# Side-chain replacements in a minibinder against a YhcG N-terminal domain protein

The target is a YhcG N-terminal domain-containing protein from the Terrabacteria group, and the sequence used may be just one domain of it. Its largely helical site combines a hydrophobic patch, several arginines and a stretch near the C-terminus.

Target sequence: MAQKPIEHADSQREEKVYSSVRETLEVARGKVERAVNSAMVEAYWEIGRQIVEATGERAEYGKHLVEYLAERLTAEYGKGFDYTNLTNMRKFYRAFPILDTLRQELSWSHYRRLMRIPDREQREFYMNAADEERWTVRQLDHQIATFYRERLLSTRSEKRDAIRAEIQRTEPATPADDFIKDP

The starting binder has 68 residues and four helices: MDFEILKEDLRDYLYGIMPKDEARKRVERLERGGMEEFIRAFLKKYGYPESSLPTFLRAWDEIAEELA

Predicted starting complex, target first:
């Protein structure tokens, strides 16, 4: 074969191989990220389950148990297992009591936003939308905040106070214009 | 938005359920090299704009203090 035709075909083949190899690496890196994320979410769900099951109907014991766990686990694992985060794990389990319904592409940060949606059907709607559309955490924040802001803007002023109170009880993602943004 | 929430996002991405000693070693290693690249990957994954980098650099410093 002539040197020039072999060199051209080889160069295009080399670029195809490089692109294919790079795609393989990106797929593998993505798998690792999802596996770590999945493990974290599953662990937080299980911790929440254990707290709920141990508490039963005993609300005062439930508070004591979380305080006890927070003290011990903060010493061993740090601030990620303080009282607030353990309470979030409990709330997470109550919001999503069936592990198999969780979406593997969603992170703990997604679930921290989703579990604050009080209506179960709306919570499931946003979970499915975030998974199907591959929303980032910020995109999820924006969608939730836009929904509540649109309700507020579309309501006559007499009803606005009730909606604002509902929003204040819910810790939805804040739109970009409500966030503290550094330059 | 609440700085504490942004810090929680970075903390979760950085070490999640990792034991404190391992988290501290990871932070120290990244501070020796690759910290900004790591934070930029976080920004892209979470959808934060590049302009938020200074905020997350501040959050990083607070997280490092928590682990020290």
């Amino acid at each position: 074969m002539a040197q020039k035709p072999i060199e051209h075909a080889d160069s295009q083949r080399e670029e195809k191989v490089y692109s294919s190899v790079r795609e393989t690496l990106e797929v593998a890196r993505g798998k690792v990220e999802r596996a770590v994320n999945s493990a974290m979410v599953e662990a937080y769900w299980e911790i929440g389950r254990q707290i709920v099951e141990a508490t039963g109907e005993r609300a005062e014991y439930g508070k004591h148990l979380v305080e006890y766990l927070a003290e011990r686990l903060t010493a061993e694992y740090g601030k990620g297992f303080d009282y607030t985060n353990l309470t979030n794990m409990r709330k997470f389990y109550r919001a999503f009591p069936i592990l198999d319904t969780l979406r593997q592409e969603l992170s703990w940060s997604h679930y921290r936003r989703l579990m604050r949606i009080p209506d179960r059907e709306q919570r499931e709607f946003y979970m499915n939308a975030a998974d199907e559309e591959r929303w980032t955490v910020r995109q999820l924040d924006h969608q939730i905040a836009t929904f509540y802001r649109e309700r507020l803007l579309s309501t006559r002023s007499e009803k606005r106070d009730a909606i604002r109170a509902e929003i204040q009880r819910t810790e939805p993602a804040t739109p970009a214009d409500d966030f503290i943004k550094d330059p | 938005m609440d700085f504490e929430i942004l810090k929680e996002d970075l903390r979760d991405y950085l070490y999640g359920i990792m034991p404190k000693d391992e988290a501290r070693k990871r932070v120290e290693r990244l501070e020796r090299g690759g910290m900004e690249e790591f934070i930029r990957a976080f920004l892209k994954k979470y959808g934060y704009p590049e302009s938020s980098l200074p905020t997350f650099l501040r959050a990083w410093d607070e997280i490092a203090e928590e682990l020290a």

Every structure and outcome here is a computed view of the interface, with no experiment behind it. Each design is made from the baseline, meaning the best design so far, and compared with it. Residues belong to the binder unless marked as the target's.

## Helices 1 and 4 and the basic side chains

E66Q, in helix 4, leaves the modelled interaction about the same. The glutamate packs against target K79 and forms a salt bridge with it, while glutamine keeps only the packing. The charge seems to add little here, and the baseline keeps E66.

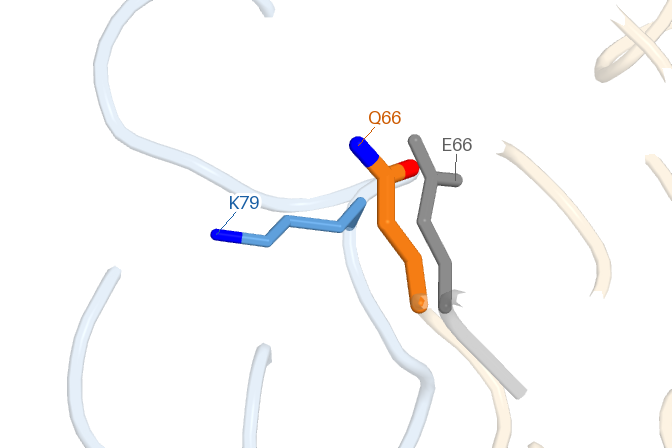
E66Q beside target K79, with the old side chain gray, the new one orange and target residues blue. These views use one predicted model apiece and draw its polar contacts as dashes; the text follows the consensus of the predictions, so the two can differ.

E8R, in helix 1, is strongly disfavored by the calculation. E8 forms a salt bridge with target R112, and the variant has no reliable placement on the target. Turning an attractive charge pair into a repulsive one is the likely cause.

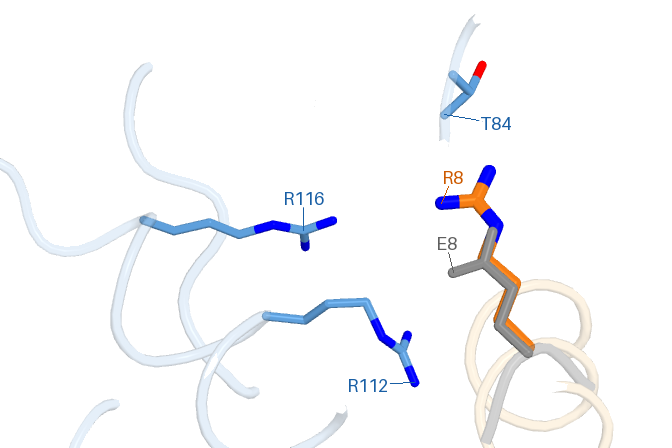
E8R overlaid on the baseline pose, with target T84, R112 and R116.

L6E in helix 1, together with R58Y in helix 4, underperforms badly in silico. L6 only grazes target I180, R58 has no consistent partner, and the variant's pose is uncertain. Putting a charge at a hydrophobic position could disturb the binder's own packing, but the two effects cannot be separated.

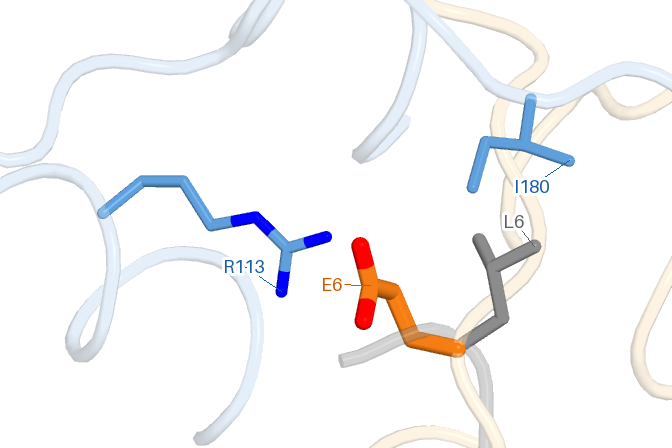
L6E overlaid on the baseline pose, with target R113 and I180.

## The hydrophobic patch and the interface edges

With P19T, in the loop after helix 1, the design is much less likely to bind, by the model. Proline rests against target Y77, whereas threonine yields no convincing complex. The proline ring probably both suits the aromatic surface and holds the loop in shape.

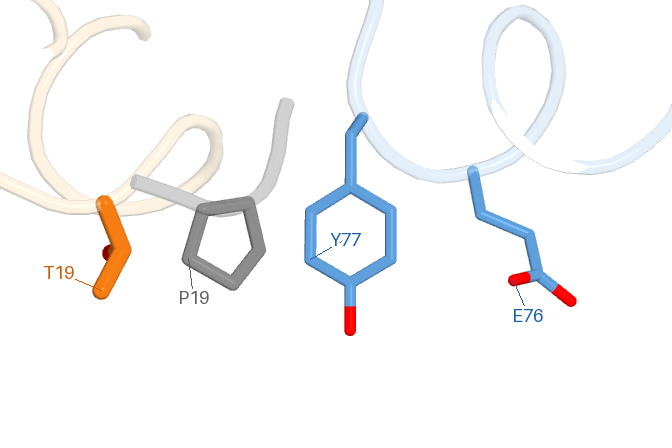
P19T overlaid on the baseline pose, with target E76 and Y77.

S51F, in helix 4, makes the modelled interaction far weaker. The serine has no lasting contact with the target, yet the bulky replacement leaves the binder without a dependable pose. The contacts do not explain this.

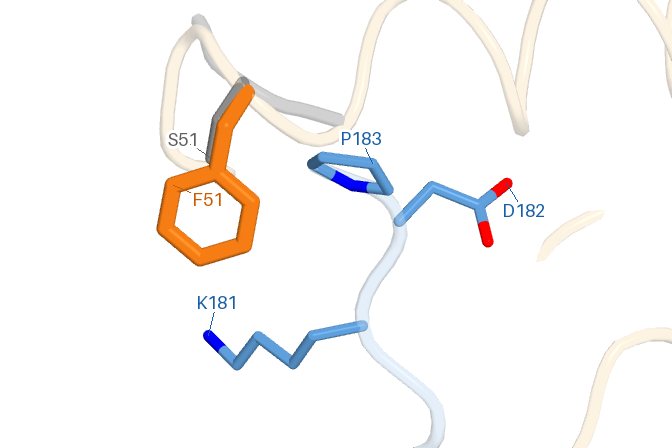
S51F overlaid on the baseline pose, with target K181, D182 and P183.

D12P, in helix 1, is heavily disfavored by the calculation. The aspartate lies against target M40 and W108, and no clear binding mode survives its replacement. Proline lacks the backbone NH that a helix needs, so it may also displace neighbors such as D9, which pairs with target R112 and R113.

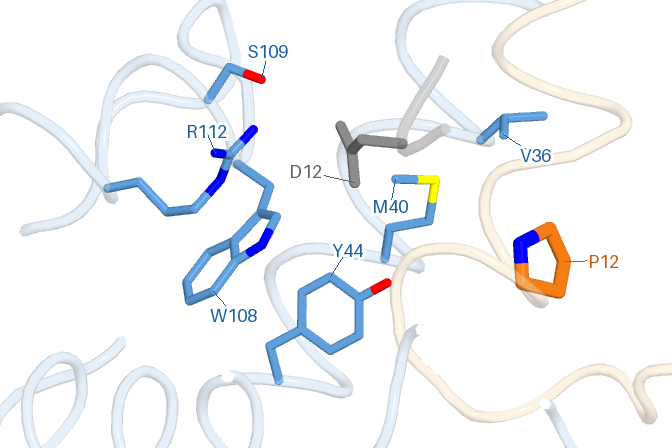
D12P overlaid on the baseline pose, with target residues including M40, W108, S109 and R112.

I17R, in the loop after helix 1, falls far behind the baseline in silico. Isoleucine nestles among target M40, Y44 and F81, while the arginine variant cannot be placed with confidence. Burying a charge in this hydrophobic patch is presumably costly.

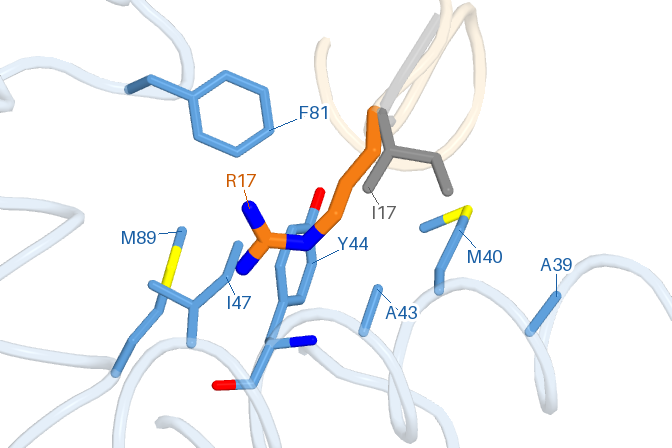
I17R overlaid on the baseline pose, with target residues including M40, Y44 and F81.

T55L, in helix 4, makes binding much less likely, by the model. T55 has no regular target partner and the variant has no settled pose, so the contacts offer no explanation.

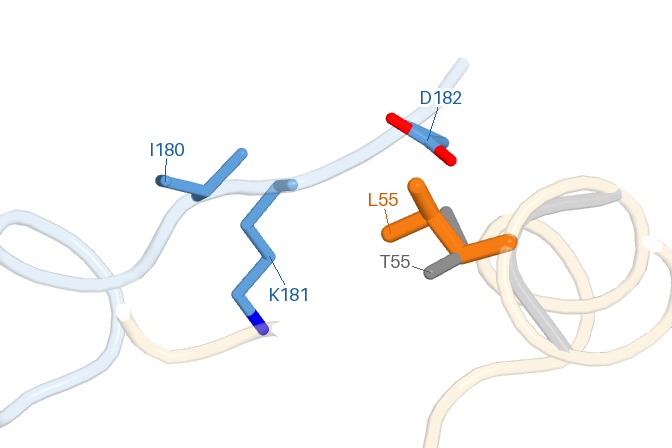
T55L overlaid on the baseline pose, with target I180, K181 and D182.

When Y13W in helix 1 is combined with Y48F in the loop after helix 3, the modelled interaction weakens sharply. Y13 just brushes target E33, and Y48 sits at the fringe of target R113 and R138. The variant gives no trustworthy complex, which could reflect the larger ring at 13, the missing hydroxyl at 48, or both.

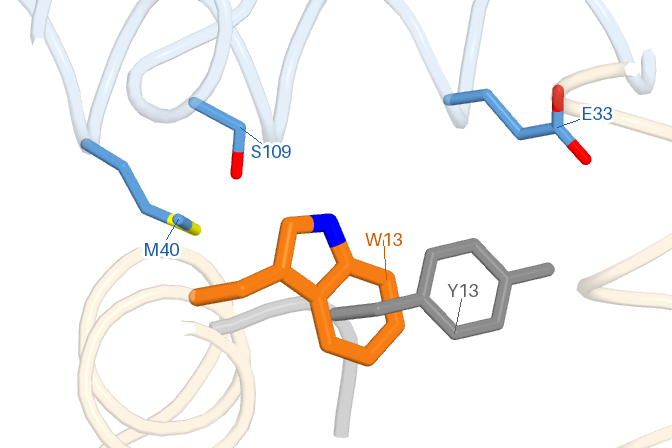
Y13W overlaid on the baseline pose, with target E33, M40 and S109.

E8Q in helix 1, paired with K20W in helix 2, also underperforms by a wide margin in silico. Glutamine cannot reproduce the salt bridge from E8 to target R112. K20 lies against target Y77 and makes a backbone hydrogen bond with target E76, an arrangement that tryptophan might crowd. The new pose is uncertain and neither replacement can be blamed alone. The starting design remains the baseline.

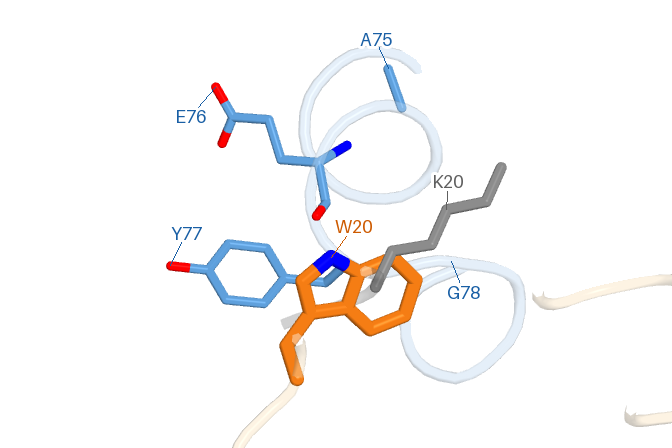
K20W overlaid on the baseline pose, with target A75, E76, Y77 and G78.

## The end of helix 3 and its loop

Y46F in helix 3, together with L53F in helix 4, is favored by the calculation. Like the tyrosine, F46 packs against target V137 and makes backbone hydrogen bonds to target T136 and R138, but it adds a backbone-to-backbone bond with target V137. Nearby, Y48 gains a hydrogen bond to target R113 and packing against target R138.

Position 53 has no consistent target contact before or after, so any effect there is probably through the binder's fold. Losing the hydroxyl at 46 may let this end of the helix sit closer, but the credit belongs to the pair. Both replacements enter the baseline.

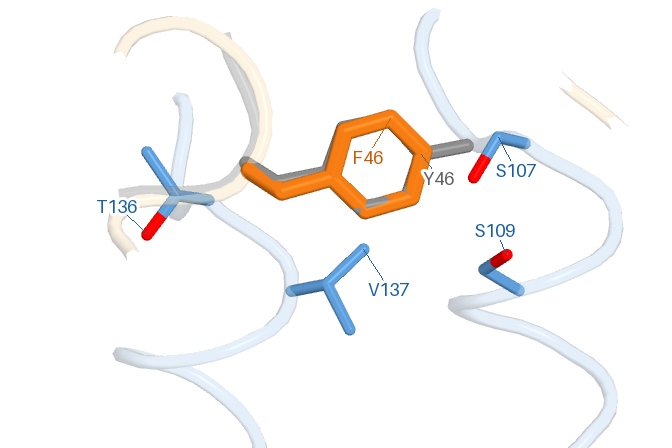
Y46F with target S107, S109, T136 and V137.

G47Q, in the adjoining loop, leaves the design far less likely to bind, by the model. Glycine only skims target T136 and R138, yet with glutamine the binder's position becomes unreliable. The turn may need a backbone conformation that glycine adopts most easily, or it may lack room for a side chain.

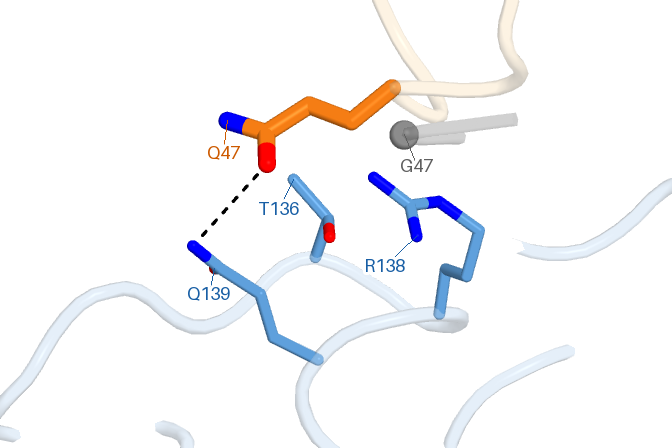
G47Q with target T136, R138 and Q139.

F46M in helix 3 plus E66Q in helix 4 greatly weakens the modelled interaction. In the baseline, F46 engages target T136, V137 and R138, and E66 leans on target K79. The variant has no credible pose. Since E66Q alone makes little difference in the starting design, suspicion falls on F46M: a flexible chain may support the backbone hydrogen bonds less well than a rigid ring.

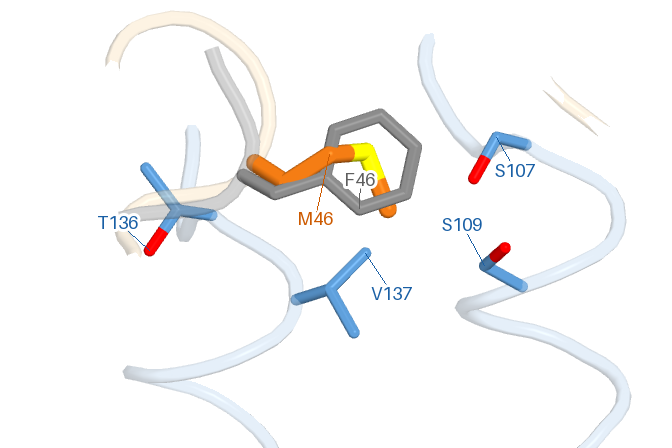
F46M overlaid on the baseline pose, with target S107, S109, T136 and V137.

## Helix 1, its loop and the surface around target K79

I17T, in the loop after helix 1, is strongly disfavored by the calculation. Isoleucine's packing against target M40, Y44 and F81 gives way to an ill-defined complex. Threonine is also branched but is smaller and more polar, so it probably covers the patch poorly.

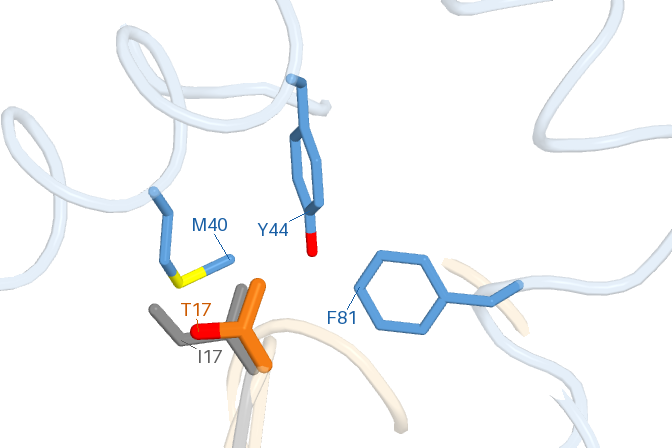
I17T overlaid on the baseline pose, with target M40, Y44 and F81.

I17M, at the same loop position, outperforms the baseline in silico. Methionine keeps the contacts with target M40, Y44 and F81 and also reaches target A43. Taken with the arginine and threonine results, this suggests that the patch accepts extra length as long as the side chain stays nonpolar. M17 is carried forward.

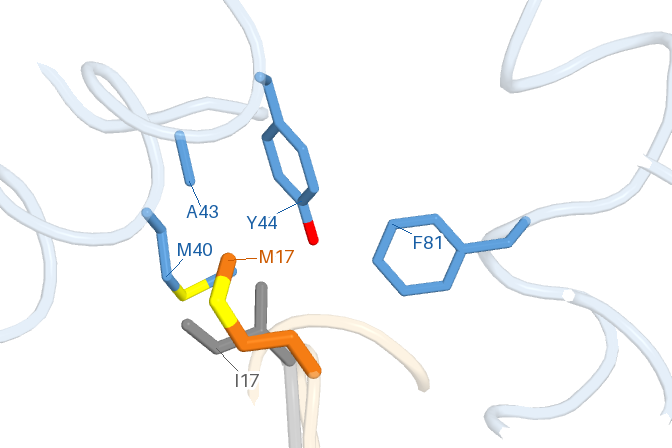
I17M with target M40, A43, Y44 and F81.

With Y15V, in helix 1, the modelled interaction gets stronger. Tyrosine makes only glancing contact with target Y77 through G80, and valine makes none that persists. The gains appear elsewhere: M1 forms a backbone hydrogen bond with target D178, L6 packs against target F179, and D12 hydrogen-bonds to target S109. A close approach between E8 and the similarly charged target D82 also disappears. Removing the large ring may let helix 1 settle more comfortably, and V15 joins the baseline.

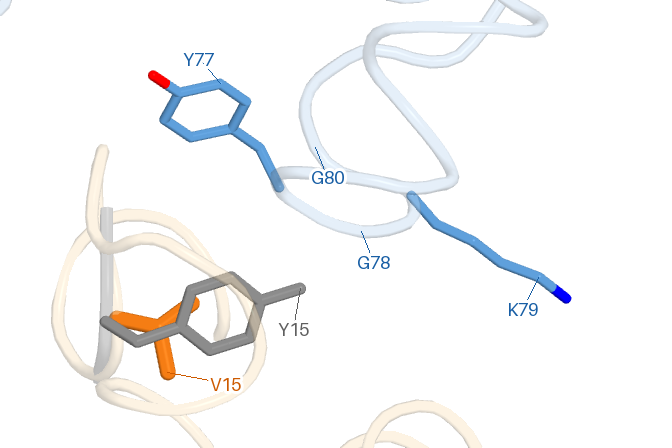
Y15V with target Y77, G78, K79 and G80.

L6F in helix 1, combined with E66A in helix 4, underperforms severely in silico. F6 loses the leucine's contact with target F179, whereas A66 still touches target K79. K20 gains packing against target E76 and G78, but M1 loses its contacts with target D141 and D178, and F46 loses its hydrogen bond to target T136. The larger ring may shift the binder, although neither replacement is tested alone. Both are dropped.

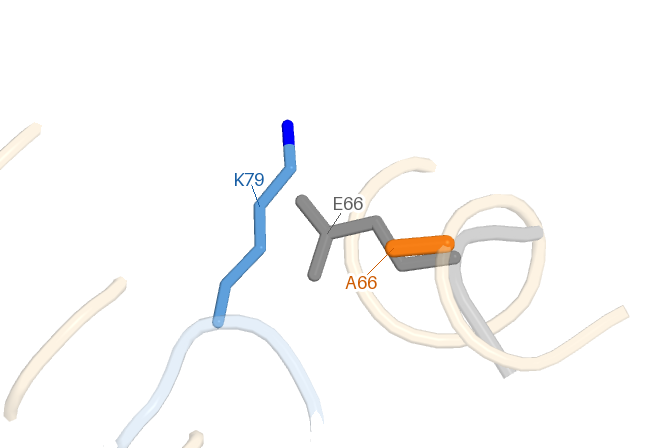
E66A beside target K79.

## The whole interface

The best design carries Y15V, I17M, Y46F and L53F. By the model it is far more likely to bind than the starting design, and its interface is predicted with confidence.

Final sequence: MDFEILKEDLRDYLVGMMPKDEARKRVERLERGGMEEFIRAFLKKFGYPESSFPTFLRAWDEIAEELA

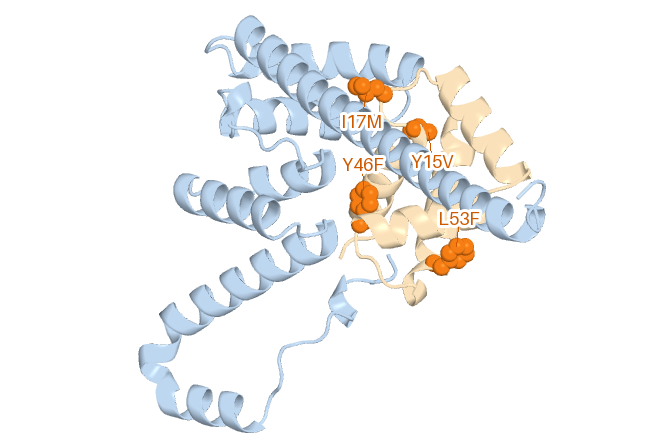
The final complex, with the target pale blue, the binder pale orange and the side chains that differ from the start as orange spheres.

The predictions favor a flexible, nonpolar side chain at position 17, where methionine meets target M40, A43, Y44 and F81, along with proline at 19 against target Y77. They also favor an acidic face on helix 1. In the final complex, D9 pairs with target R112 and R113, D12 pairs with target R112, and E8 hydrogen-bonds to target N85. Valine is preferred to tyrosine at 15, with M1 and L6 resting against target F179.

At the end of helix 3, the favored arrangement is an aromatic F46, introduced along with F53, whose backbone bonds to target T136 through R138. It is followed by glycine at 47 and by Y48, which hydrogen-bonds to target R113. The charge at 66 appears dispensable, at least in the starting design.

The calculations argue against a positive charge at 8, proline at 12, and charged or small polar side chains at 17. They also disfavor the larger hydrophobic residues tried at 51 and 55, so a position without steady target contact is not necessarily free to change.